Designing a minibinder against a Catenulispora acyl carrier protein

A serine at the start of a helix, set between an aspartate and a leucine, is the landmark of this site on the target, an acyl carrier protein from Catenulispora. In this protein family, that serine normally bears the phosphopantetheine arm that holds acyl chains. All structures and binding effects described here are computed, and none has been measured.

Target sequence: MTTVTPGAAVTAAVHDHIVATYAPDTEAIPHDFDLLDGGVLDSLALVSLLAWIGRRFGLPVEDLDLDPRRLHSIADIADFIAANQP

Starting binder sequence: MNRSKEEIVEDIEDLIDRIDDLLDEIEEFAREGDFRGIIRSLRKIFSFIRELIKIFDNYEDLDEFLHSNNGDLVIEFKEIFRKFIKAFDRIIRR

Structure prediction before any mutation:
């Protein structure tokens, strides 16, 4: 049995976008780093990021299973994308 | 469809205000023990958050614009989002 896990390419794409957009002076962000509590994103930036995710990975906004407690890190976001991809 | 940044900001402000109103309603329903009222209000909040996502999807530079030009709005949404997390946690009892 295999579980749904995000591919390395998805995780890297999310990481690189977040670094380029929100933390350009940083070389890398640990995948379990809390982006909101750590100050990389504010809540409005998270909404903008979700819009980018929808465009980048082809996820309709009305189908998104939003859980605000589980969208805090790159790993969380990658898991979210994997769970919502066809 | 080209909309002015002022029109977009007004739409975002309205959505944020509606979310804040629904959070106040949740507090009232919680005091009354009206769990169905709480769930209805939460469902509406998620609907408005999805509308916000759609606005940001239509206007790629909007996040940068708001942070540069509407800092008060960014701060307001941060406070409202914190209230939303607390309300959400209370309902799931975690």
């Amino acid at each position: 049995m295999t579980t749904v896990t995000p591919g390395a390419a998805v995780t890297a794409a999310v990481h690189d976008h977040i670094v380029a957009t929100y933390a350009p002076d940083t070389e890398a962000i640990p995948h379990d780093f809390d982006l909101l509590d750590g100050g990389v994103l504010d809540s409005l930036a998270l909404v903008s990021l979700l819009a980018w995710i929808g465009r980048r990975f082809g996820l309709p906004v009305e189908d998104l299973d939003l859980d605000p407690r589980r969208l805090h890190s790159i790993a969380d976001i990658a898991d979210f994308i994997a769970a919502n991809q066809p | 469809m080209n909309r002015s940044k002022e029109e977009i900001v007004e739409d975002i402000e309205d959505l944020i205000d509606r979310i804040d109103d629904l959070l106040d309603e949740i507090e009232e329903f919680a005091r009354e023990g009206d769990f169905r009222g709480i769930i209805r209000s939460l469902r509406k909040i998620f609907s408005f958050i999805r509308e916000l996502i759609k606005i940001f999807d239509n206007y790629e530079d909007l996040d940068e614009f708001l942070h540069s030009n509407n800092g008060d709005l960014v701060i307001e949404f941060k406070e409202i989002f914190r209230k939303f997390i607390k309300a959400f946690d209370r309902i799931i009892r975690r």

The binder meets the target with its second, third and fourth helices. These cover the target helix that begins at Ser43 and a neighboring stretch, mostly loop, from Val61 to Arg69. Each design is made from the best one so far, called the template, and is compared with it.

For the p.Phe56Leu variant, the predicted binding affinity declines sharply. Phe56, on the binder's second helix, rests against target Leu44, Val47 and Ser48. The variant cannot be placed reliably on the target, so its contacts are unknown. Leucine is also hydrophobic, but probably too small to cover the patch as the ring does. The template is kept.

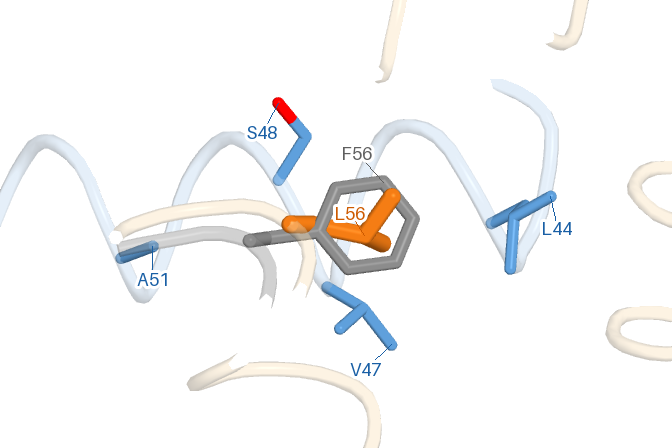
The p.Phe56Leu change on the template's pose, with the old side chain gray, the new one orange, and target Leu44, Val47, Ser48 and Ala51 blue. Dashes in these pictures mark polar contacts in a single prediction; the description keeps to bonds found in a majority of the models.

Binding after p.Phe77Ala/p.Ile85Tyr is predicted to be worse than that of the template. On the binder's fourth helix, Phe77 spans target Ser43, Leu44 and Val47, whereas alanine reaches only Leu44. Tyrosine at binder position 85 touches target Pro68, as isoleucine does, and the second helix loses its packing on target Val61. The missing ring is a plausible cause, though the changes are not tested apart. Both are dropped.

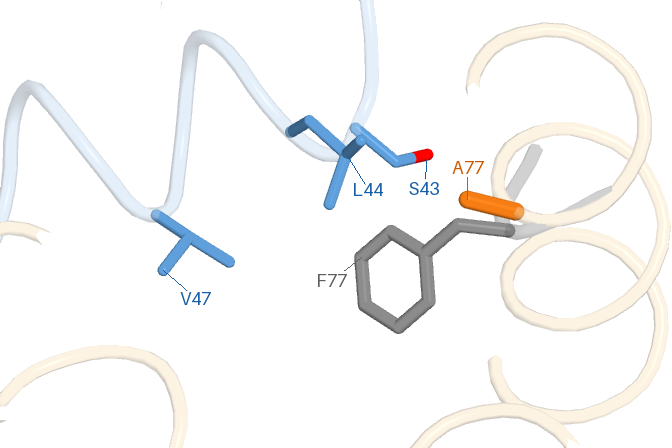
The p.Phe77Ala change beside target Ser43, Leu44 and Val47.

Given p.Asp63Asn/p.Lys78Glu, binding is expected to improve. Asp63, on the binder's third helix, lies near the like charge of target Asp42. Asparagine removes that charge, keeps the packing on target Ala45 and Ser48, and hydrogen bonds to the Ala45 backbone. On the fourth helix, Lys78 only grazes target Ser43, while glutamate hydrogen bonds to its side chain and backbone. Exposed amide groups at the start of a helix generally suit a carboxylate. Either change could be responsible, and both enter the template.

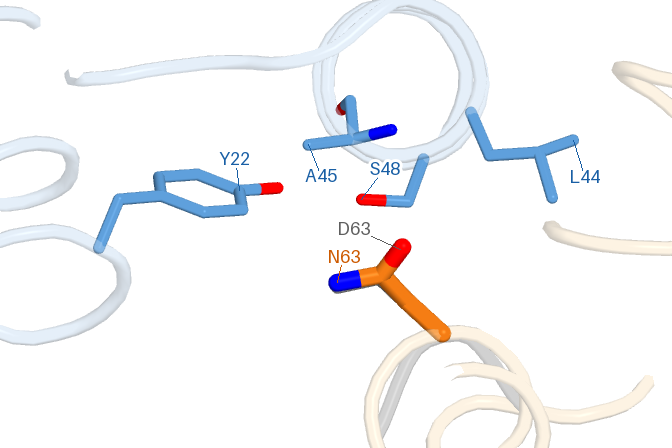
The p.Asp63Asn change among target Tyr22, Leu44, Ala45 and Ser48.

As a result of p.Lys54Leu/p.Glu60Met, computed affinity decreases greatly. In the template, binder Lys54 leans on target Val61, and Glu60, in a binder loop, forms a salt bridge with target Arg55. Methionine cannot supply that pairing, and both changes put hydrophobic groups where charges stood. With no dependable model of the bound variant, the cause remains uncertain. Neither change is kept.

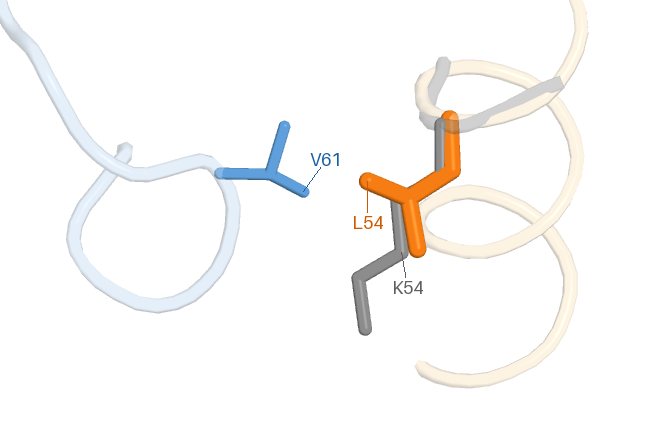
The p.Lys54Leu change on the template's pose, next to target Val61.

Introducing p.Leu52Arg/p.Phe81Gln into the binder greatly decreases its predicted affinity for the target. Leu52 of the second helix hardly reaches target Val47, and Phe81 of the fourth lies against target Ser43. The variant's placement is too uncertain to give contacts. Arginine may disturb the binder's own packing, or glutamine may be a poor substitute for a broad ring. The template stands.

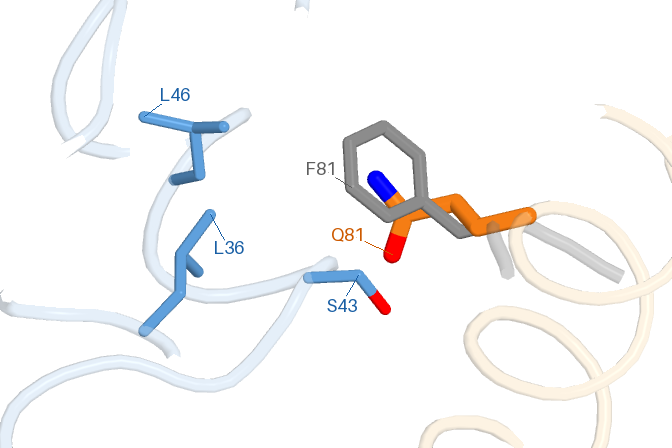
The p.Phe81Gln change on the template's pose, with target Leu36, Ser43 and Leu46.

For the p.Leu52Ala/p.Phe84Leu variant, the modelled affinity declines steeply. Both side chains shrink, one at the fringe of target Val47 and the other where the binder's fourth helix covers target Pro68. Again no trustworthy bound arrangement emerges. Aromatic rings pack well on proline, so losing Phe84 may matter, but this design and the previous one also share the loss of binder Leu52, which may support the fold. The pair is discarded.

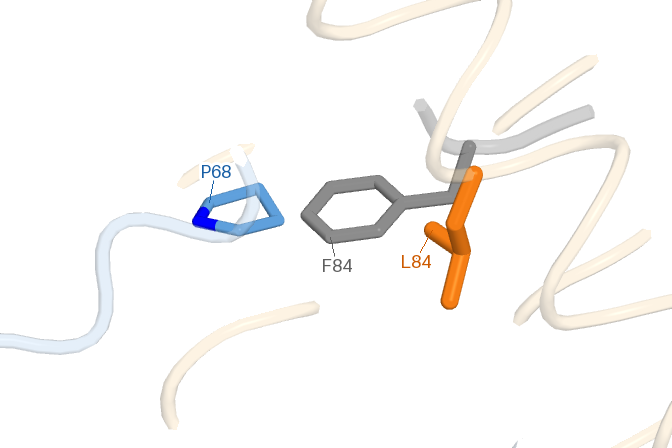
The p.Phe84Leu change on the template's pose, beside target Pro68.

Binding after p.Arg50Lys is predicted to be better than that of the template. Arg50, on the binder's second helix, touches target Val61 and Glu62 and hydrogen bonds to the backbone at Val61 and Leu64. Lysine lies along target Val61 and Leu66 and bonds to the backbone at Glu62 and Leu64. Since the charge is unchanged, the gain probably comes from fit, with a compact amino group settling more easily among the backbone carbonyls. Lys50 joins the template.

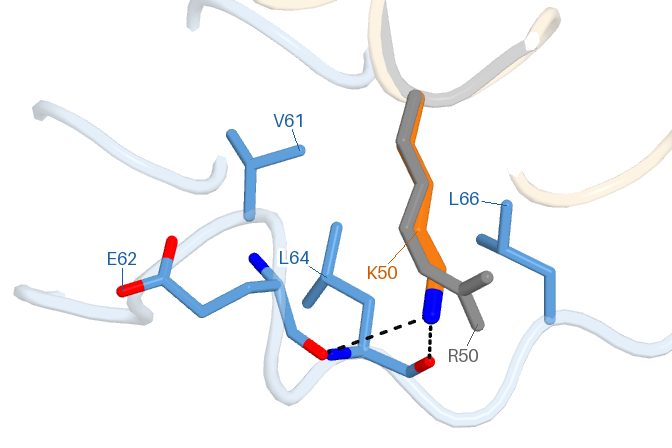
The p.Arg50Lys change with target Val61, Glu62, Leu64 and Leu66.

Given p.Phe81Trp/p.Phe88Met, improved binding is expected. Binder Phe81 contacts target Ser43 and Leu46 in the template. Tryptophan keeps these, extends to target Pro68 and hydrogen bonds to target His72, which the indole nitrogen makes possible. Farther along the fourth helix, Met88 retains target Pro68 and Arg69 but gives up Asp67. Binder Ile49 and Val74 also come into contact with target Leu66 and Asp42, respectively. A larger ring bridging helix and loop is an attractive explanation, although its effect is not isolated. Both changes are carried forward.

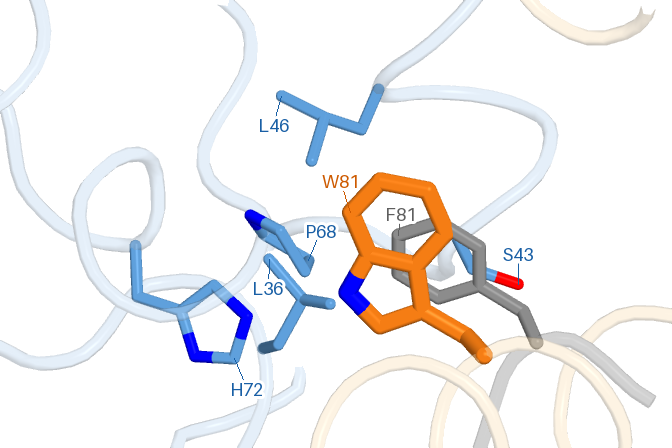
The p.Phe81Trp change among target Leu36, Ser43, Leu46, Pro68 and His72.

As a result of p.Glu78Ile/p.Arg94Tyr, predicted affinity decreases. Isoleucine at binder position 78 still touches target Asp42 and removes the like charge beside it, but the hydrogen bonds to target Ser43 disappear. Position 94, the binder's last, has no lasting contact with the target in either form. This suggests that bonding to the serine is worth more than relief from repulsion. The template is retained.

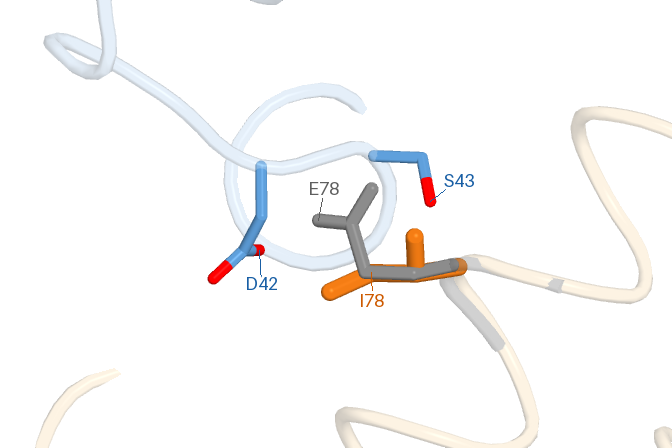
The p.Glu78Ile change beside target Asp42 and Ser43.

Introducing p.Phe56Leu into the present template greatly decreases its computed affinity. This time the contacts can be read: leucine holds target Val47 and Ser48 but no longer reaches Leu44. Binder Ile49 also leaves target Leu66, and binder Lys50 loses target Val61 and its bond to the Leu64 backbone. New contacts, such as binder His67 on target Leu44, evidently do not compensate. The ring seems to help seat the whole second helix, and Phe56 stays.

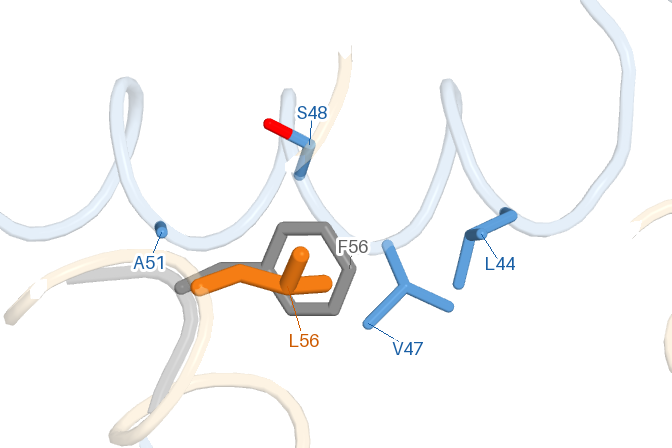
The p.Phe56Leu change with target Leu44, Val47, Ser48 and Ala51.

For the p.Phe46Gln/p.Phe84Trp variant, the predicted affinity improves. On the binder's second helix, Phe46 merely packs against target Leu66, while glutamine both packs there and hydrogen bonds to its backbone. On the fourth, Trp84 keeps target Pro68 and stretches to Leu66 as well, and binder Met88 picks up target Asp67. The changes may be complementary, an amide satisfying the loop's exposed backbone while a larger ring covers its leucine. Both pass into the template.

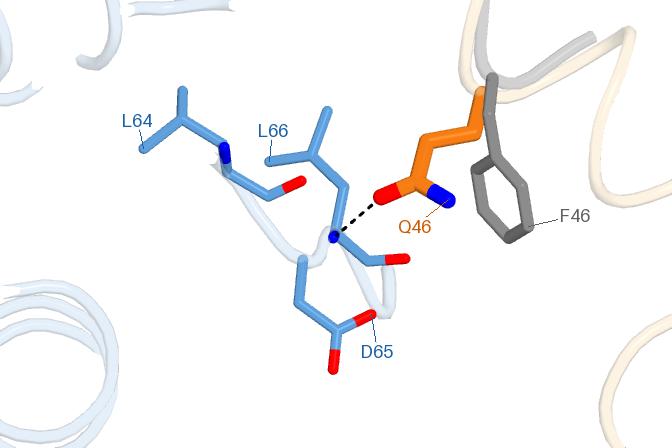
The p.Phe46Gln change next to target Leu64, Asp65 and Leu66.

Modelled binding after p.Glu78Asp/p.Ile85Thr is on par with that of the template. Binder Asp78, though shorter, still hydrogen bonds to target Ser43 and remains near Asp42. Binder Thr85 touches target Pro68 and Arg69, as isoleucine does. Among other shifts, binder Trp81 loses its bond to target His72, while the backbone of binder Met88 gains one to target Arg69. The exchanges appear to balance, and the template is unchanged.

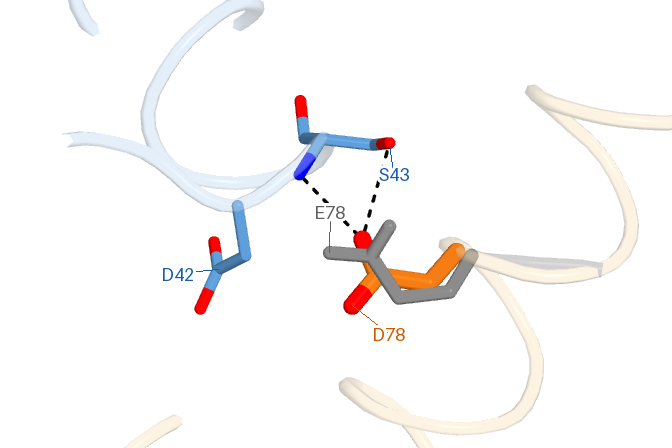
The p.Glu78Asp change beside target Asp42 and Ser43.

Given p.Gly71Pro/p.Glu78Asp, binding is expected to be essentially unaltered. Binder position 71 makes no persistent target contact as glycine or proline, and it lies early in the fourth helix, where proline is often tolerated. Aspartate again bonds to the side chain and backbone of target Ser43, supporting the view that either acid serves. Neither change is adopted.

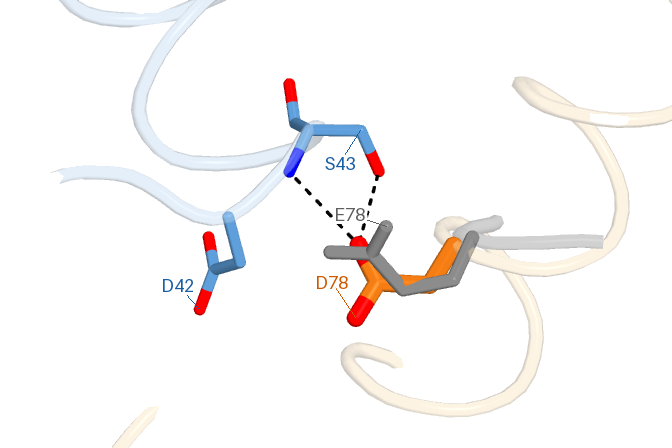
Target Asp42 and Ser43 with the binder's p.Glu78Asp change.

With p.Lys54Arg/p.Asn63Leu, predicted affinity holds. Arginine at binder position 54 stays against target Val61 but lacks the lysine's salt bridge to target Glu62. Leucine at binder position 63 adds target Leu44 to its contacts with Ala45 and Ser48, while the binder's own Leu66 withdraws from Leu44. Packing seems to be redistributed more than increased, and the template remains.

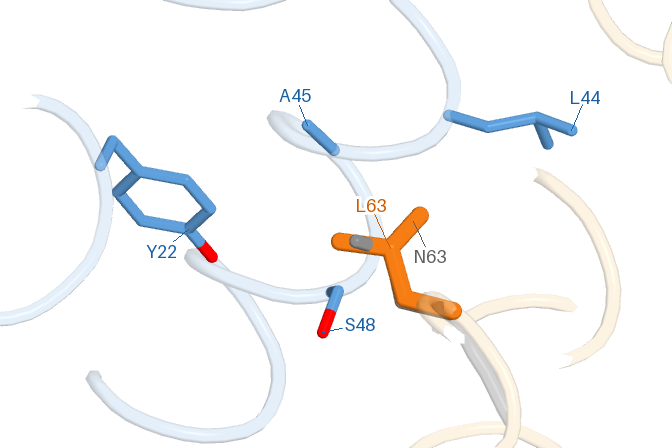
The p.Asn63Leu change among target Tyr22, Leu44, Ala45 and Ser48.

Introducing p.Ile53Lys/p.Phe56Leu sharply decreases the binder's modelled affinity. Ile53, on the second helix, occupies a nonpolar patch formed by target Leu50, Ala51 and Val61. Lysine abandons Leu50 and Ala51 and bonds to the target backbone at Val61 and Leu64, while binder Lys50 loses its bond to the backbone of target Glu62. Binder Leu56 retains only target Val47. Because p.Phe56Leu is very damaging alone, the lysine's share cannot be judged. Both changes are rejected.

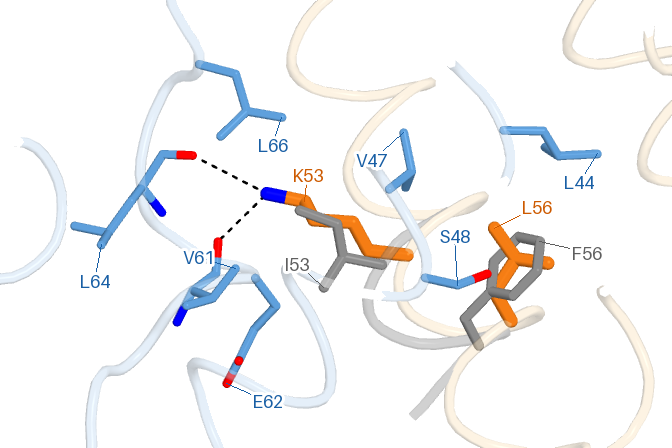
The p.Ile53Lys/p.Phe56Leu changes with target Leu44, Val47, Ser48, Val61, Glu62, Leu64 and Leu66.

For the p.Glu78Pro/p.Trp84Phe variant, the computed affinity declines severely. Proline at binder position 78 scarcely meets target Ser43, makes none of the glutamate's hydrogen bonds and may distort the fourth helix. Consistent with this, binder Phe77 and Trp81 lose their bonds to target Ser43 and His72, respectively. Binder Phe84 keeps target Pro68 but falls short of Leu66, which may add to the cost. The template is kept.

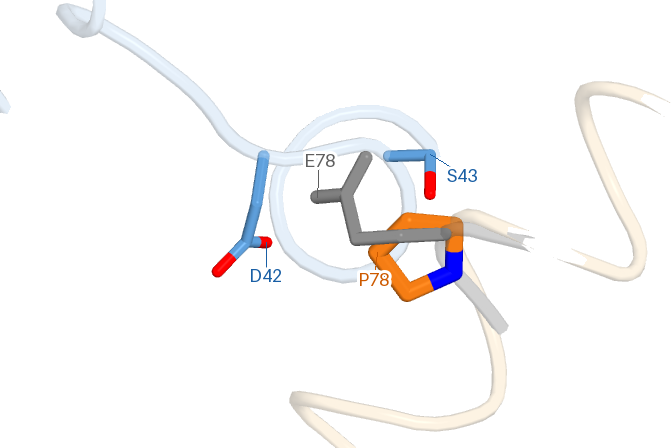
The p.Glu78Pro change beside target Asp42 and Ser43.

Binding after p.Asn63Leu/p.Glu78Asp is predicted to be about equal to that of the template. Binder Leu63 reaches target Tyr22 and Leu44 in addition to Ala45 and Ser48, but binder Leu66 again loses Leu44. Binder Asp78 preserves hydrogen bonding to target Ser43, although the backbone of binder Phe77 no longer bonds there. Wider contact at one position need not improve the whole interface, and the changes are set aside.

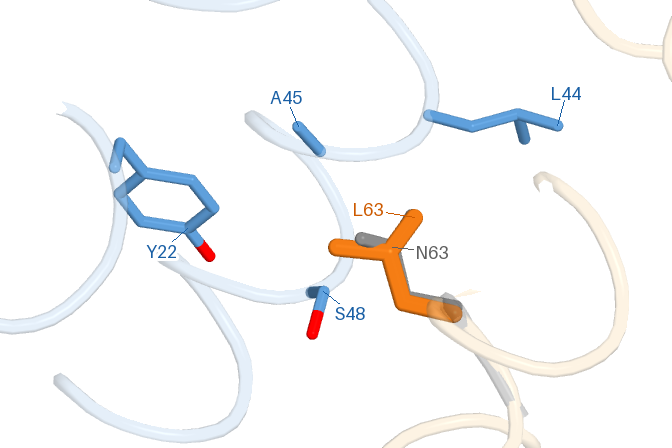
Target Tyr22, Leu44, Ala45 and Ser48 around the binder's p.Asn63Leu change.

Given p.Lys54Ala/p.Ile85Thr, expected binding is much the same. Alanine at binder position 54 gives up both target Val61 and the salt bridge to Glu62, while binder Thr85 maintains contact with target Pro68 and Arg69. As in the earlier threonine design, the bond from binder Trp81 to target His72 goes, and one from the Met88 backbone to target Arg69 appears. The lysine's salt bridge seems to contribute little, as is common for exposed ion pairs. The template stands.

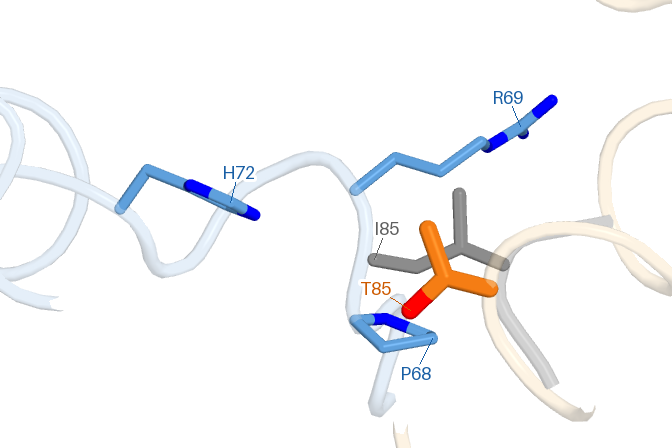
The p.Ile85Thr change with target Pro68, Arg69 and His72.

The best design overall carries p.Phe46Gln/p.Arg50Lys/p.Asp63Asn/p.Lys78Glu/p.Phe81Trp/p.Phe84Trp/p.Phe88Met and is predicted to bind far better than the starting binder, with a confidently modelled interface.

Final binder sequence: MNRSKEEIVEDIEDLIDRIDDLLDEIEEFAREGDFRGIIRSLRKIQSFIKELIKIFDNYEDLNEFLHSNNGDLVIEFEEIWRKWIKAMDRIIRR

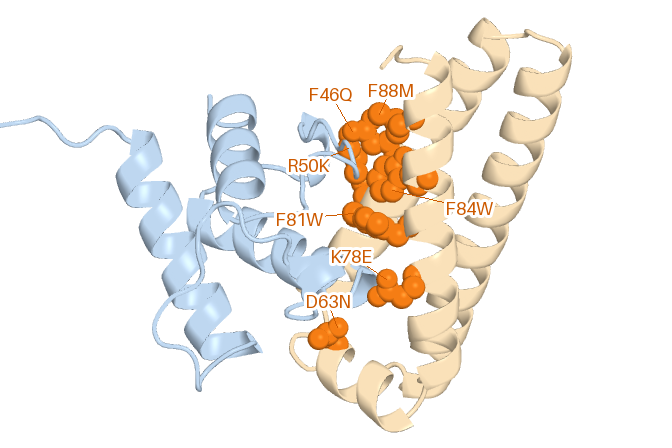
The final complex, with the target pale blue, the binder pale orange and the side chains that differ from the start as orange spheres.

Against this target, the predictions favor broad nonpolar packing combined with hydrogen bonds to exposed backbone. Over target Leu44 and Val47, they favor phenylalanine at binder position 56 and probably at 77, with Ile53 covering the adjoining nonpolar patch. Around target Leu66 and Pro68, they favor large rings such as binder Trp81 and Trp84, accompanied by Met88. The preferred polar groups are lysine at binder position 50 for the backbone of target Glu62 and Leu64, glutamine at 46 for the backbone of target Leu66, and either acid at 78 for target Ser43. Binder position 63, near target Asp42, appears to suit an uncharged side chain. Only the preferences at 56 and 50 rest on single changes, and the others are inferred from pairs.

The predictions leave some freedom at binder positions 71 and 85, and at 54 for arginine or alanine. They weigh most clearly against shrinking Phe56. They also disfavor designs that remove the binder's rings at 77, 81 or 84, put isoleucine or proline at 78, replace Leu52, or exchange the charges at 54 and 60 together for hydrophobic side chains.